# Mutating a nanobody against a DUF2019 domain-containing protein

The target was a DUF2019 domain-containing protein from Aurantimonas sp. CSK15Z-1. The nanobody's site on it spanned helical segments and an adjoining loop, where a small hydrophobic patch lay among acidic side chains.

Target sequence: MTTQPLISLTLQELVAEFVEVSLQQERAERLLEQSKINRAVRRRFEIRDELKCRDGDQRRMLRDLYDHPSSQVQLNAASSTLFHFPEEARQKIEYLSRWEVGLVALEARTLLSALDKRGWVPT

Starting nanobody: QVQLVESGGGLVQAGGSLRLSCAASGRTEAIALTGWFRQAPGKEREFVAAIGWNGGRTYYADSVKGRFTISRDNAKNTVYLQMNSLKPEDTAVYYCAASVLAGLSYYKKEKYLYWGQGTQVTVSS

Modelled complex:
Amino acid sequence: MTTQPLISLTLQELVAEFVEVSLQQERAERLLEQSKINRAVRRRFEIRDELKCRDGDQRRMLRDLYDHPSSQVQLNAASSTLFHFPEEARQKIEYLSRWEVGLVALEARTLLSALDKRGWVPT
Amino acid sequence: QVQLVESGGGLVQAGGSLRLSCAASGRTEAIALTGWFRQAPGKEREFVAAIGWNGGRTYYADSVKGRFTISRDNAKNTVYLQMNSLKPEDTAVYYCAASVLAGLSYYKKEKYLYWGQGTQVTVSS
Repeated sequence: MTTQPLISLTLQELVAEFVEVSLQQERAERLLEQSKINRAVRRRFEIRDELKCRDGDQRRMLRDLYDHPSSQVQLNAASSTLFHFPEEARQKIEYLSRWEVGLVALEARTLLSALDKRGWVPT
Repeated sequence: QVQLVESGGGLVQAGGSLRLSCAASGRTEAIALTGWFRQAPGKEREFVAAIGWNGGRTYYADSVKGRFTISRDNAKNTVYLQMNSLKPEDTAVYYCAASVLAGLSYYKKEKYLYWGQGTQVTVSS
């Protein structure tokens, strides 16, 4: 993880950091390191919020991660872009819930349940 | 941190062949796309070819299509550019580049965060 303030990063650097913390989450989940999982997820939300604050809401850039080799990166990108691309992002989450294995698939199914059951609306 | 190292450049006669290699190290799990760009003296760096790290889809500039082949060895984290039927106008410094972004905009150098130092390719008539 970078130690630089997020506001000083370029858009490309923010997206790269989003990928990095998503991979850290994936690794920490495999190793059952809960504190590292929590740290990676918190940092990802900080990056998402910084992208949201950039002119034009630059979370939309995360759509280009839907076909990243890591399924955790794909899921995190789709969940972070439901406001911008509700149909496409949901389709990606459904794909991961059906065709992936392990924690990514479980996380995807949990997210779909939250979207359907509670009327949760992304912002 | 991703580091890229090119190799395989050199001097070759027109009509000849070279194979460039790009070895990636560091946080290679972050890479979604690897591309080759080239820069001739006095010109801007231009797109040559790219390959995706998910599914291996390939992309080529029109000027090299049919002559150049990009490929990837997953086990070695290495991308290759096989250059056949070389012409003098292919003379340039060739750069390997990597992006965390997949898909669209593969031809735009601004989308690539990581770059190698370049390898010279010289094609004599």

Every structure and effect described here came from computer modelling of the interface, not from measurement. Residues are numbered sequentially along each chain, without an antibody numbering scheme.

At the start, the nanobody's CDR3 loop covered target Val15, Ala16, Val19, Asp64 and Leu65 and reached Asp67. CDR1 met target Glu20 and His68, while CDR2 lay against the target loop at Asp67 and Pro69. Each mutant was made from, and compared with, the best design so far, called the template.

## Mutant 1: A30N

The predicted effect of A30N, in CDR1, was strongly negative. Binder Ala30 had made a backbone hydrogen bond to target His68, and the mutant could not be placed reliably on the target. Asparagine offers the same backbone groups as alanine, so that bond alone did not explain the loss.

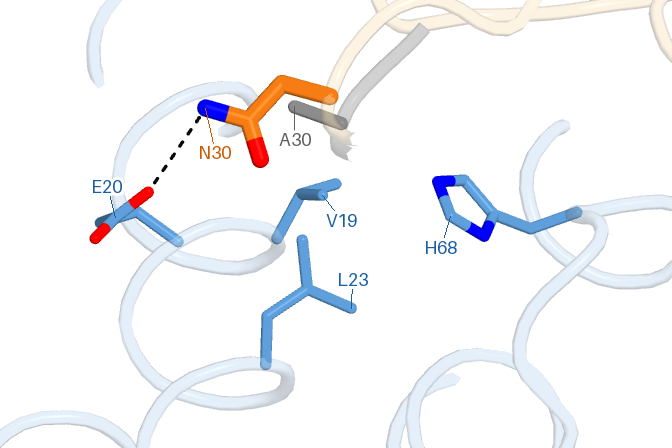
A30N near target Val19, Glu20, Leu23 and His68, with the old side chain in gray, the new one in orange and target residues in blue. Here and below, any dashes link polar atoms that lie close in one sampled model; some don't hold up in repeat predictions, and the text doesn't count them.

## Mutant 2: N54G

In CDR2, N54G had a large negative predicted effect. Binder Asn54 had hydrogen-bonded to the backbone of target Asp67 and rested against Pro69. With glycine, the modelled complex became uncertain, plausibly because no side chain remained to supply either interaction.

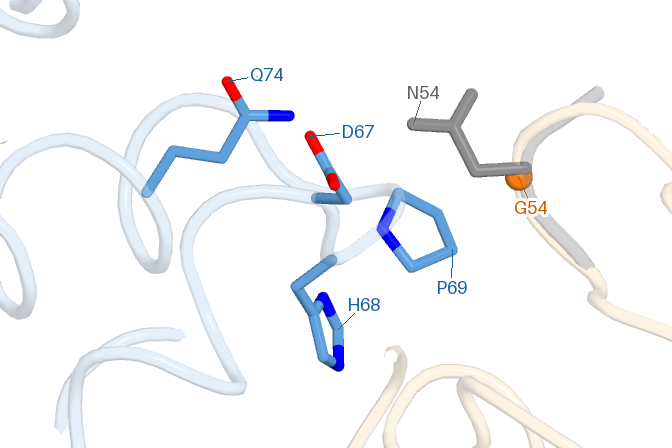
N54G beside target Asp67, His68, Pro69 and Gln74.

## Mutant 3: A32M

A32M, in CDR1, came out strongly negative in the prediction. The methyl group of binder Ala32 had sat against target His68, whereas the methionine mutant found no dependable docking position. A long side chain may not fit where a methyl group already reaches the target.

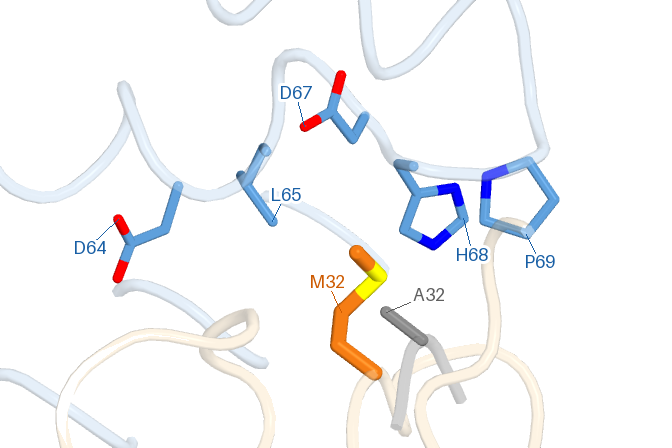
A32M with target Asp64, Leu65, Asp67, His68 and Pro69.

## Mutant 4: N54D

For N54D, the predicted effect was negative by a wide margin. Aspartate nearly matches the shape of binder Asn54, but it lacks the amide NH2 that can donate a hydrogen bond to the backbone of target Asp67. It also brings a negative charge toward that acidic residue. Either could have mattered, although the mutant's placement was too uncertain to tell.

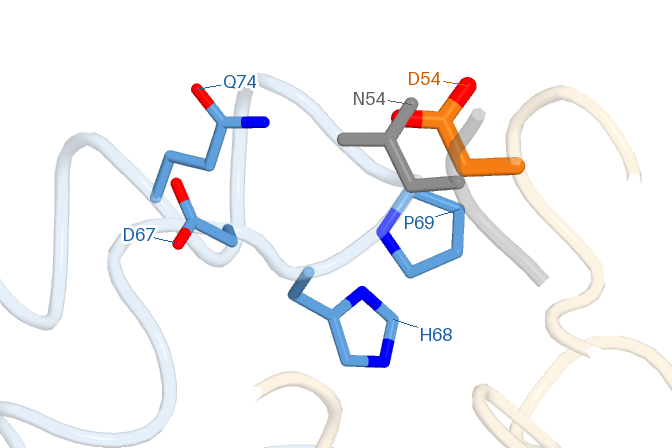
N54D next to target Asp67, His68, Pro69 and Gln74.

## Mutant 5: Y114L

The CDR3 mutation Y114L gave a sharply negative prediction. Binder Tyr114 had only grazed target Ala16, yet with leucine no trustworthy complex emerged. So faint a contact did not account for the result; the aromatic ring may instead have supported the shape of CDR3.

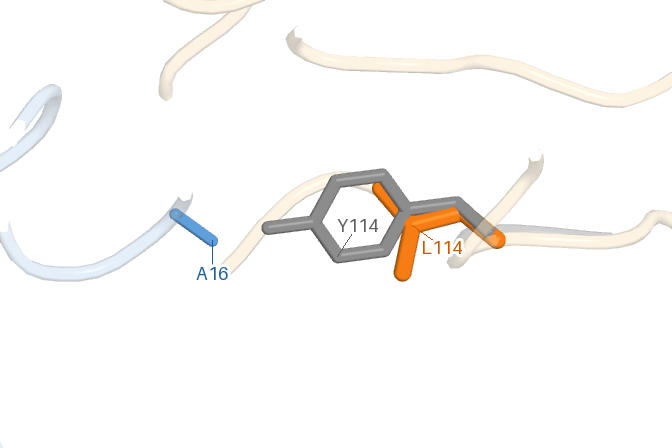
Y114L laid onto the earlier design's pose, near target Ala16.

## Mutant 6: I31V

Shortening a CDR1 side chain with I31V had a negative predicted effect. Binder Ile31 had made only glancing contact with target His68 and Pro69, and the valine mutant's position was unresolved. The missing carbon may have helped brace the loop between binder Ala30 and Ala32, both of which met His68.

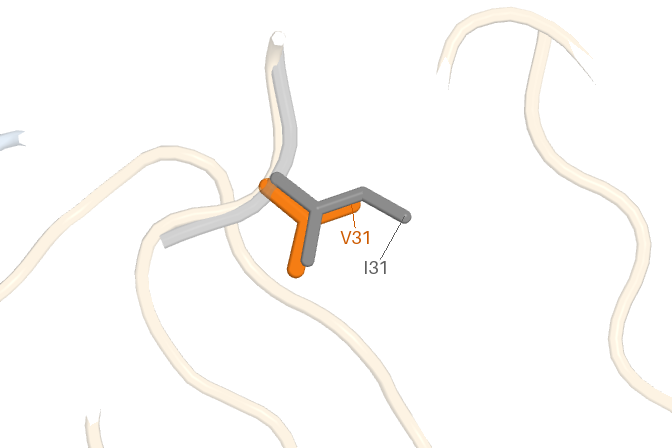
I31V, with no target residue close enough to be drawn.

## Mutant 7: I31Q

At the same position, I31Q was predicted to be strongly negative. The light contact with target His68 and Pro69 gave way to an uncertain arrangement of the two proteins. Polar glutamine fared worse than valine, which suggested that both the hydrophobic character and the size of binder Ile31 mattered.

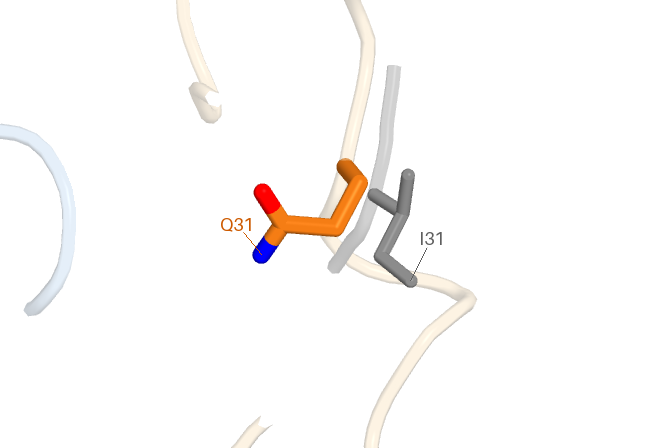
I31Q, shown without target residues because none lay near enough.

## Mutant 8: N54K

A large negative predicted effect followed from N54K. A positive charge might seem suited to target Asp67, but binder Asn54 had bonded to that residue's backbone, not its carboxylate. Lysine was probably too long to reproduce this geometry beside Pro69, and the mutant had no well-defined placement.

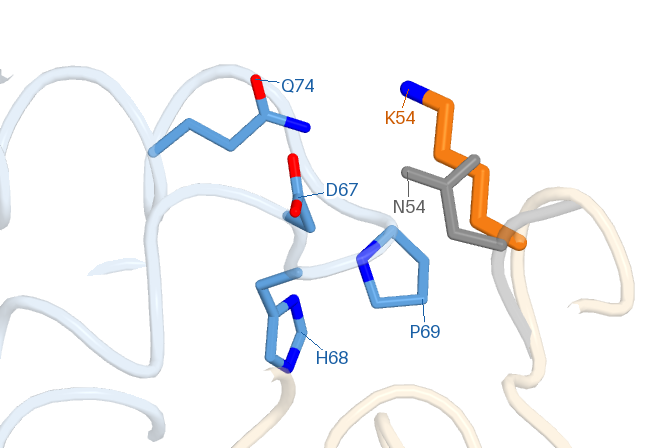
N54K alongside target Asp67, His68, Pro69 and Gln74.

## Mutant 9: L101W

With L101W, in CDR3, the predicted effect was heavily negative. Binder Leu101 had nestled against target Val15, Asp64 and Leu65, while the tryptophan mutant could not be docked with confidence. Extra hydrophobic surface helps only where there is room, and the rigid indole probably exceeded the space between these helices and CDR3.

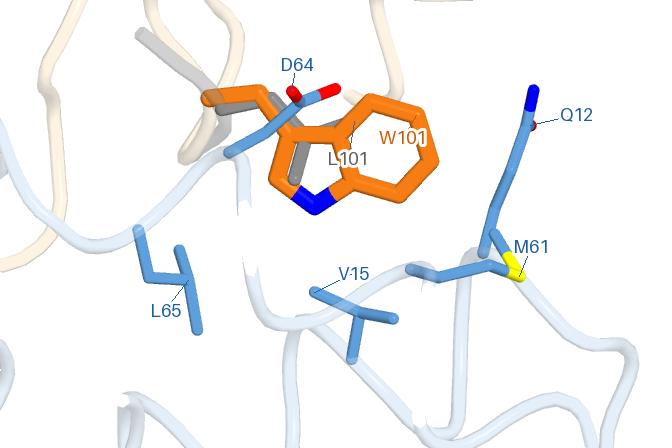
L101W among target Gln12, Val15, Met61, Asp64 and Leu65.

## Mutant 10: L104Q

The predicted effect of L104Q, also in CDR3, was positive. Neither leucine nor glutamine at binder position 104 kept a consistent contact with the target, so the contacts offered no explanation. A polar side chain may have suited the loop's conformation or its exposure to water. This mutant replaced the starting design as the template.

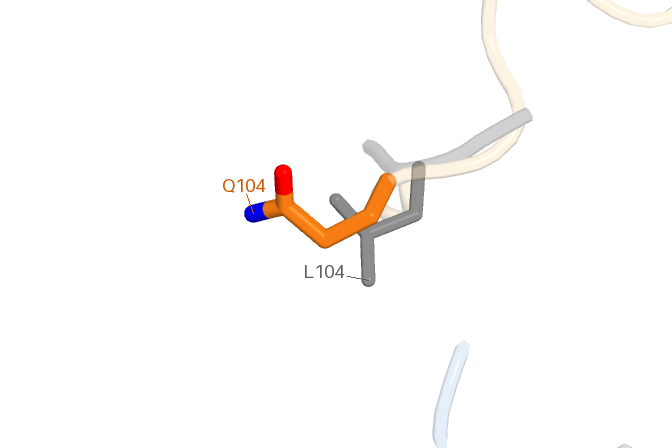
L104Q, with no target residue within drawing distance.

## Mutant 11: N54S

On the L104Q template, N54S proved strongly negative in the prediction. Serine can donate a hydrogen bond, but it is shorter than asparagine and may not have reached the backbone of target Asp67 while also covering Pro69. As with glycine, aspartate and lysine, the modelled complex was unreliable, pointing to a need for both the length and the amide of binder Asn54.

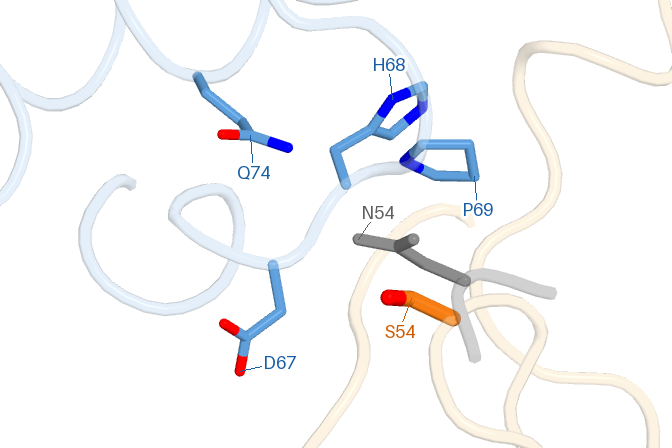
N54S facing target Asp67, His68, Pro69 and Gln74.

## Mutant 12: L101G

L101G produced a large positive predicted effect. Where binder Leu101 had pressed against target Val15, Asp64 and Leu65, glycine only brushed Asp64 and Leu65. Elsewhere in CDR3, binder Lys111 gained a salt bridge with target Asp64, and binder Leu113 settled against target Glu13. Binder Arg27 lost its close packing with target Glu20 but kept their salt bridge, and binder Ala102 no longer leaned on target Asp67.

Removing the side chain, or adding glycine's flexibility, probably let CDR3 seat itself differently. That reading also fitted the tryptophan result, since the predictions improved as this residue shrank. The mutant, carrying L101G and L104Q, became the template.

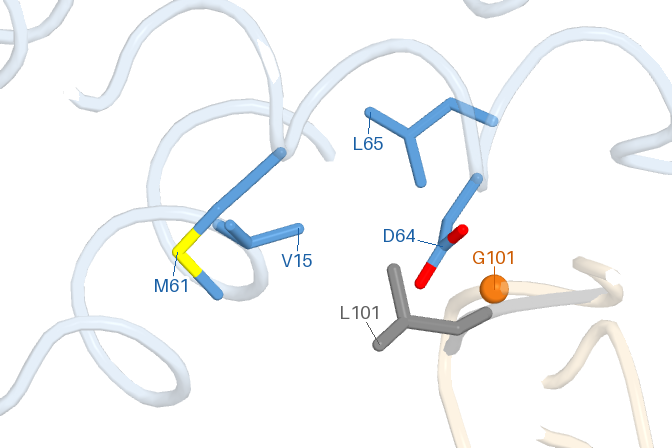
L101G near target Val15, Met61, Asp64 and Leu65.

## Mutant 13: L113G

For L113G, further along CDR3, the prediction was strongly negative. Binder Leu113 had lain against target Glu13, whose side chain offers nonpolar carbons beneath its charged tip. Glycine left nothing to cover them and may also have loosened the loop, and the nanobody's position became doubtful.

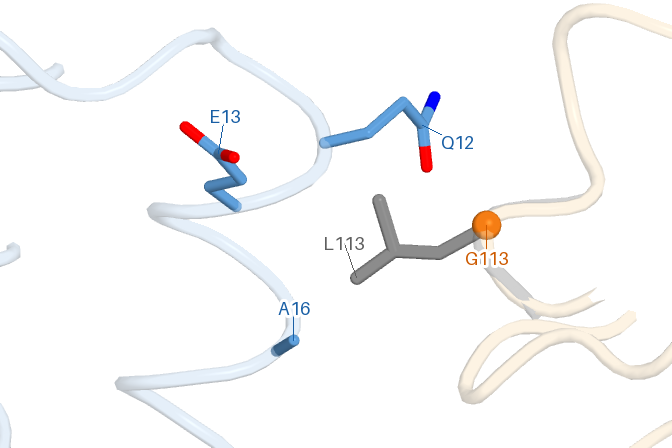
L113G laid onto the earlier design's pose, with target Gln12, Glu13 and Ala16.

## Mutant 14: R27V

In CDR1, R27V had a negative predicted effect. Binder Arg27 had formed a salt bridge with target Glu20, while lying close to the like charge of the target's own Arg27. Valine removed both the attraction and the possible repulsion, and merely skimmed target Leu23. The salt bridge was apparently worth more than the nearby positive charge cost.

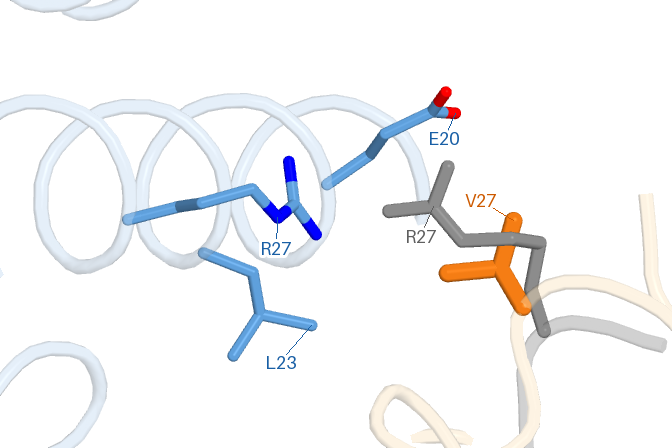
Binder mutation R27V beside target Glu20, Leu23 and Arg27.

## Mutant 15: L113P

Introducing proline with L113P was strongly negative in the prediction. The contact between binder Leu113 and target Glu13 disappeared, and proline made no lasting contact in its place. Proline also restricts the backbone, but since flexible glycine fared badly too, loss of the leucine side chain was the simplest shared explanation.

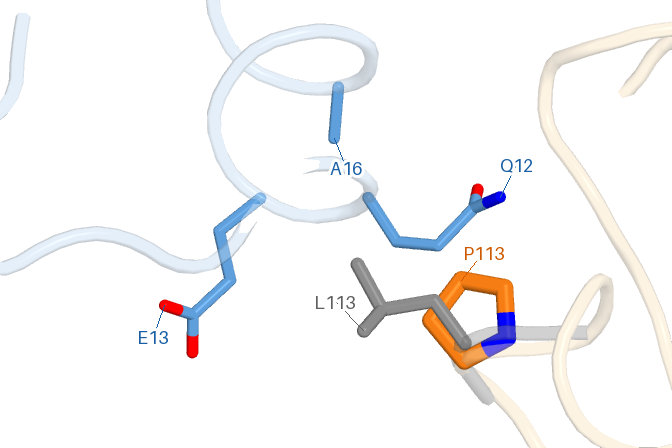
L113P next to target Gln12, Glu13 and Ala16.

## Mutant 16: A30N

Made this time on the template carrying L101G and L104Q, A30N had a negative predicted effect. Binder Asn30 kept alanine's backbone hydrogen bond to target His68, and it added contact with Val19 and a hydrogen bond to Glu20. These gains did not explain the decline. Stripping water from the amide, or straining the loop to accommodate it, may have cost more than they returned.

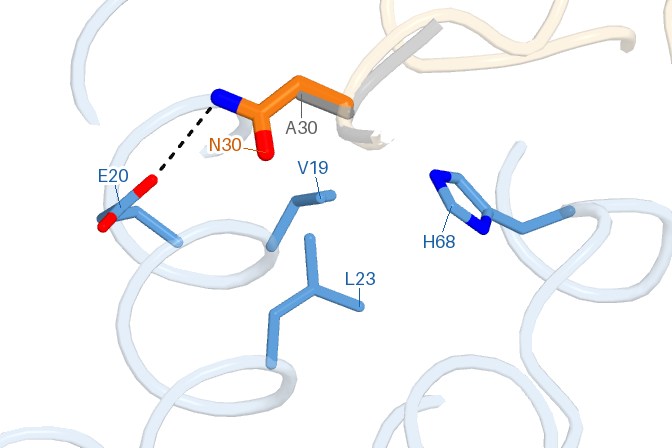
A30N with target Val19, Glu20, Leu23 and His68.

## Mutant 17: A30Q

The predicted effect of A30Q was roughly neutral. Like asparagine, binder Gln30 retained the backbone bond to target His68, touched Val19 and hydrogen-bonded to Glu20. Its longer side chain may have reached these partners with less strain, but it offered no clear advantage over alanine and was not carried forward.

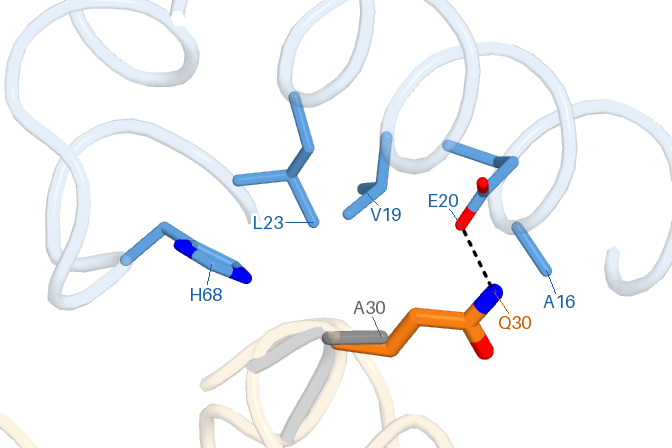
A30Q among target Ala16, Val19, Glu20, Leu23 and His68.

## The final design

The best design overall was mutant 12, which combined L101G with L104Q. Its predicted interface was confidently modelled and far more favorable than that of the starting nanobody.

Final nanobody: QVQLVESGGGLVQAGGSLRLSCAASGRTEAIALTGWFRQAPGKEREFVAAIGWNGGRTYYADSVKGRFTISRDNAKNTVYLQMNSLKPEDTAVYYCAASVGAGQSYYKKEKYLYWGQGTQVTVSS

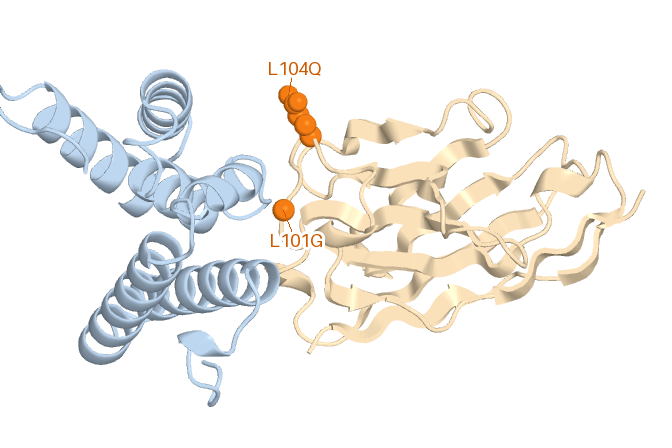
The whole final complex, with the target in pale blue, the binder in pale orange and the changes L101G and L104Q as orange spheres.

## What this target wants from a binder

The predictions favored a binder that covered the hydrophobic patch and paired positive charges with the acids around it. Binder Val100 lay over target Val15, Ala16 and Val19, and binder Leu113 supplied an aliphatic side chain against Glu13. Binder Arg27 and Lys111 formed salt bridges with target Glu20 and Asp64, respectively, and binder Ala102 bonded backbone to backbone with Asp64. Val100, Ala102 and Lys111 were never mutated, so their roles rested on modelled contacts alone.

At the target's Asp67 to Pro69 loop, the predictions favored a precise fit: asparagine at binder position 54, a small alanine at 32 and hydrophobic isoleucine at 31. Alanine sufficed at 30, where glutamine was tolerated and asparagine was not. Within CDR3, the preferred residues were glycine at 101, glutamine at 104 and tyrosine at 114, although none made substantial contact with the target.

The changes to avoid, according to these predictions, were added bulk at binder positions 32 and 101, replacement of Asn54, loss of the charge at 27, and glycine or proline at 113. Extra contacts at a single position did not guarantee a better design, and the largest predicted gain came from removing a side chain that had been touching the target.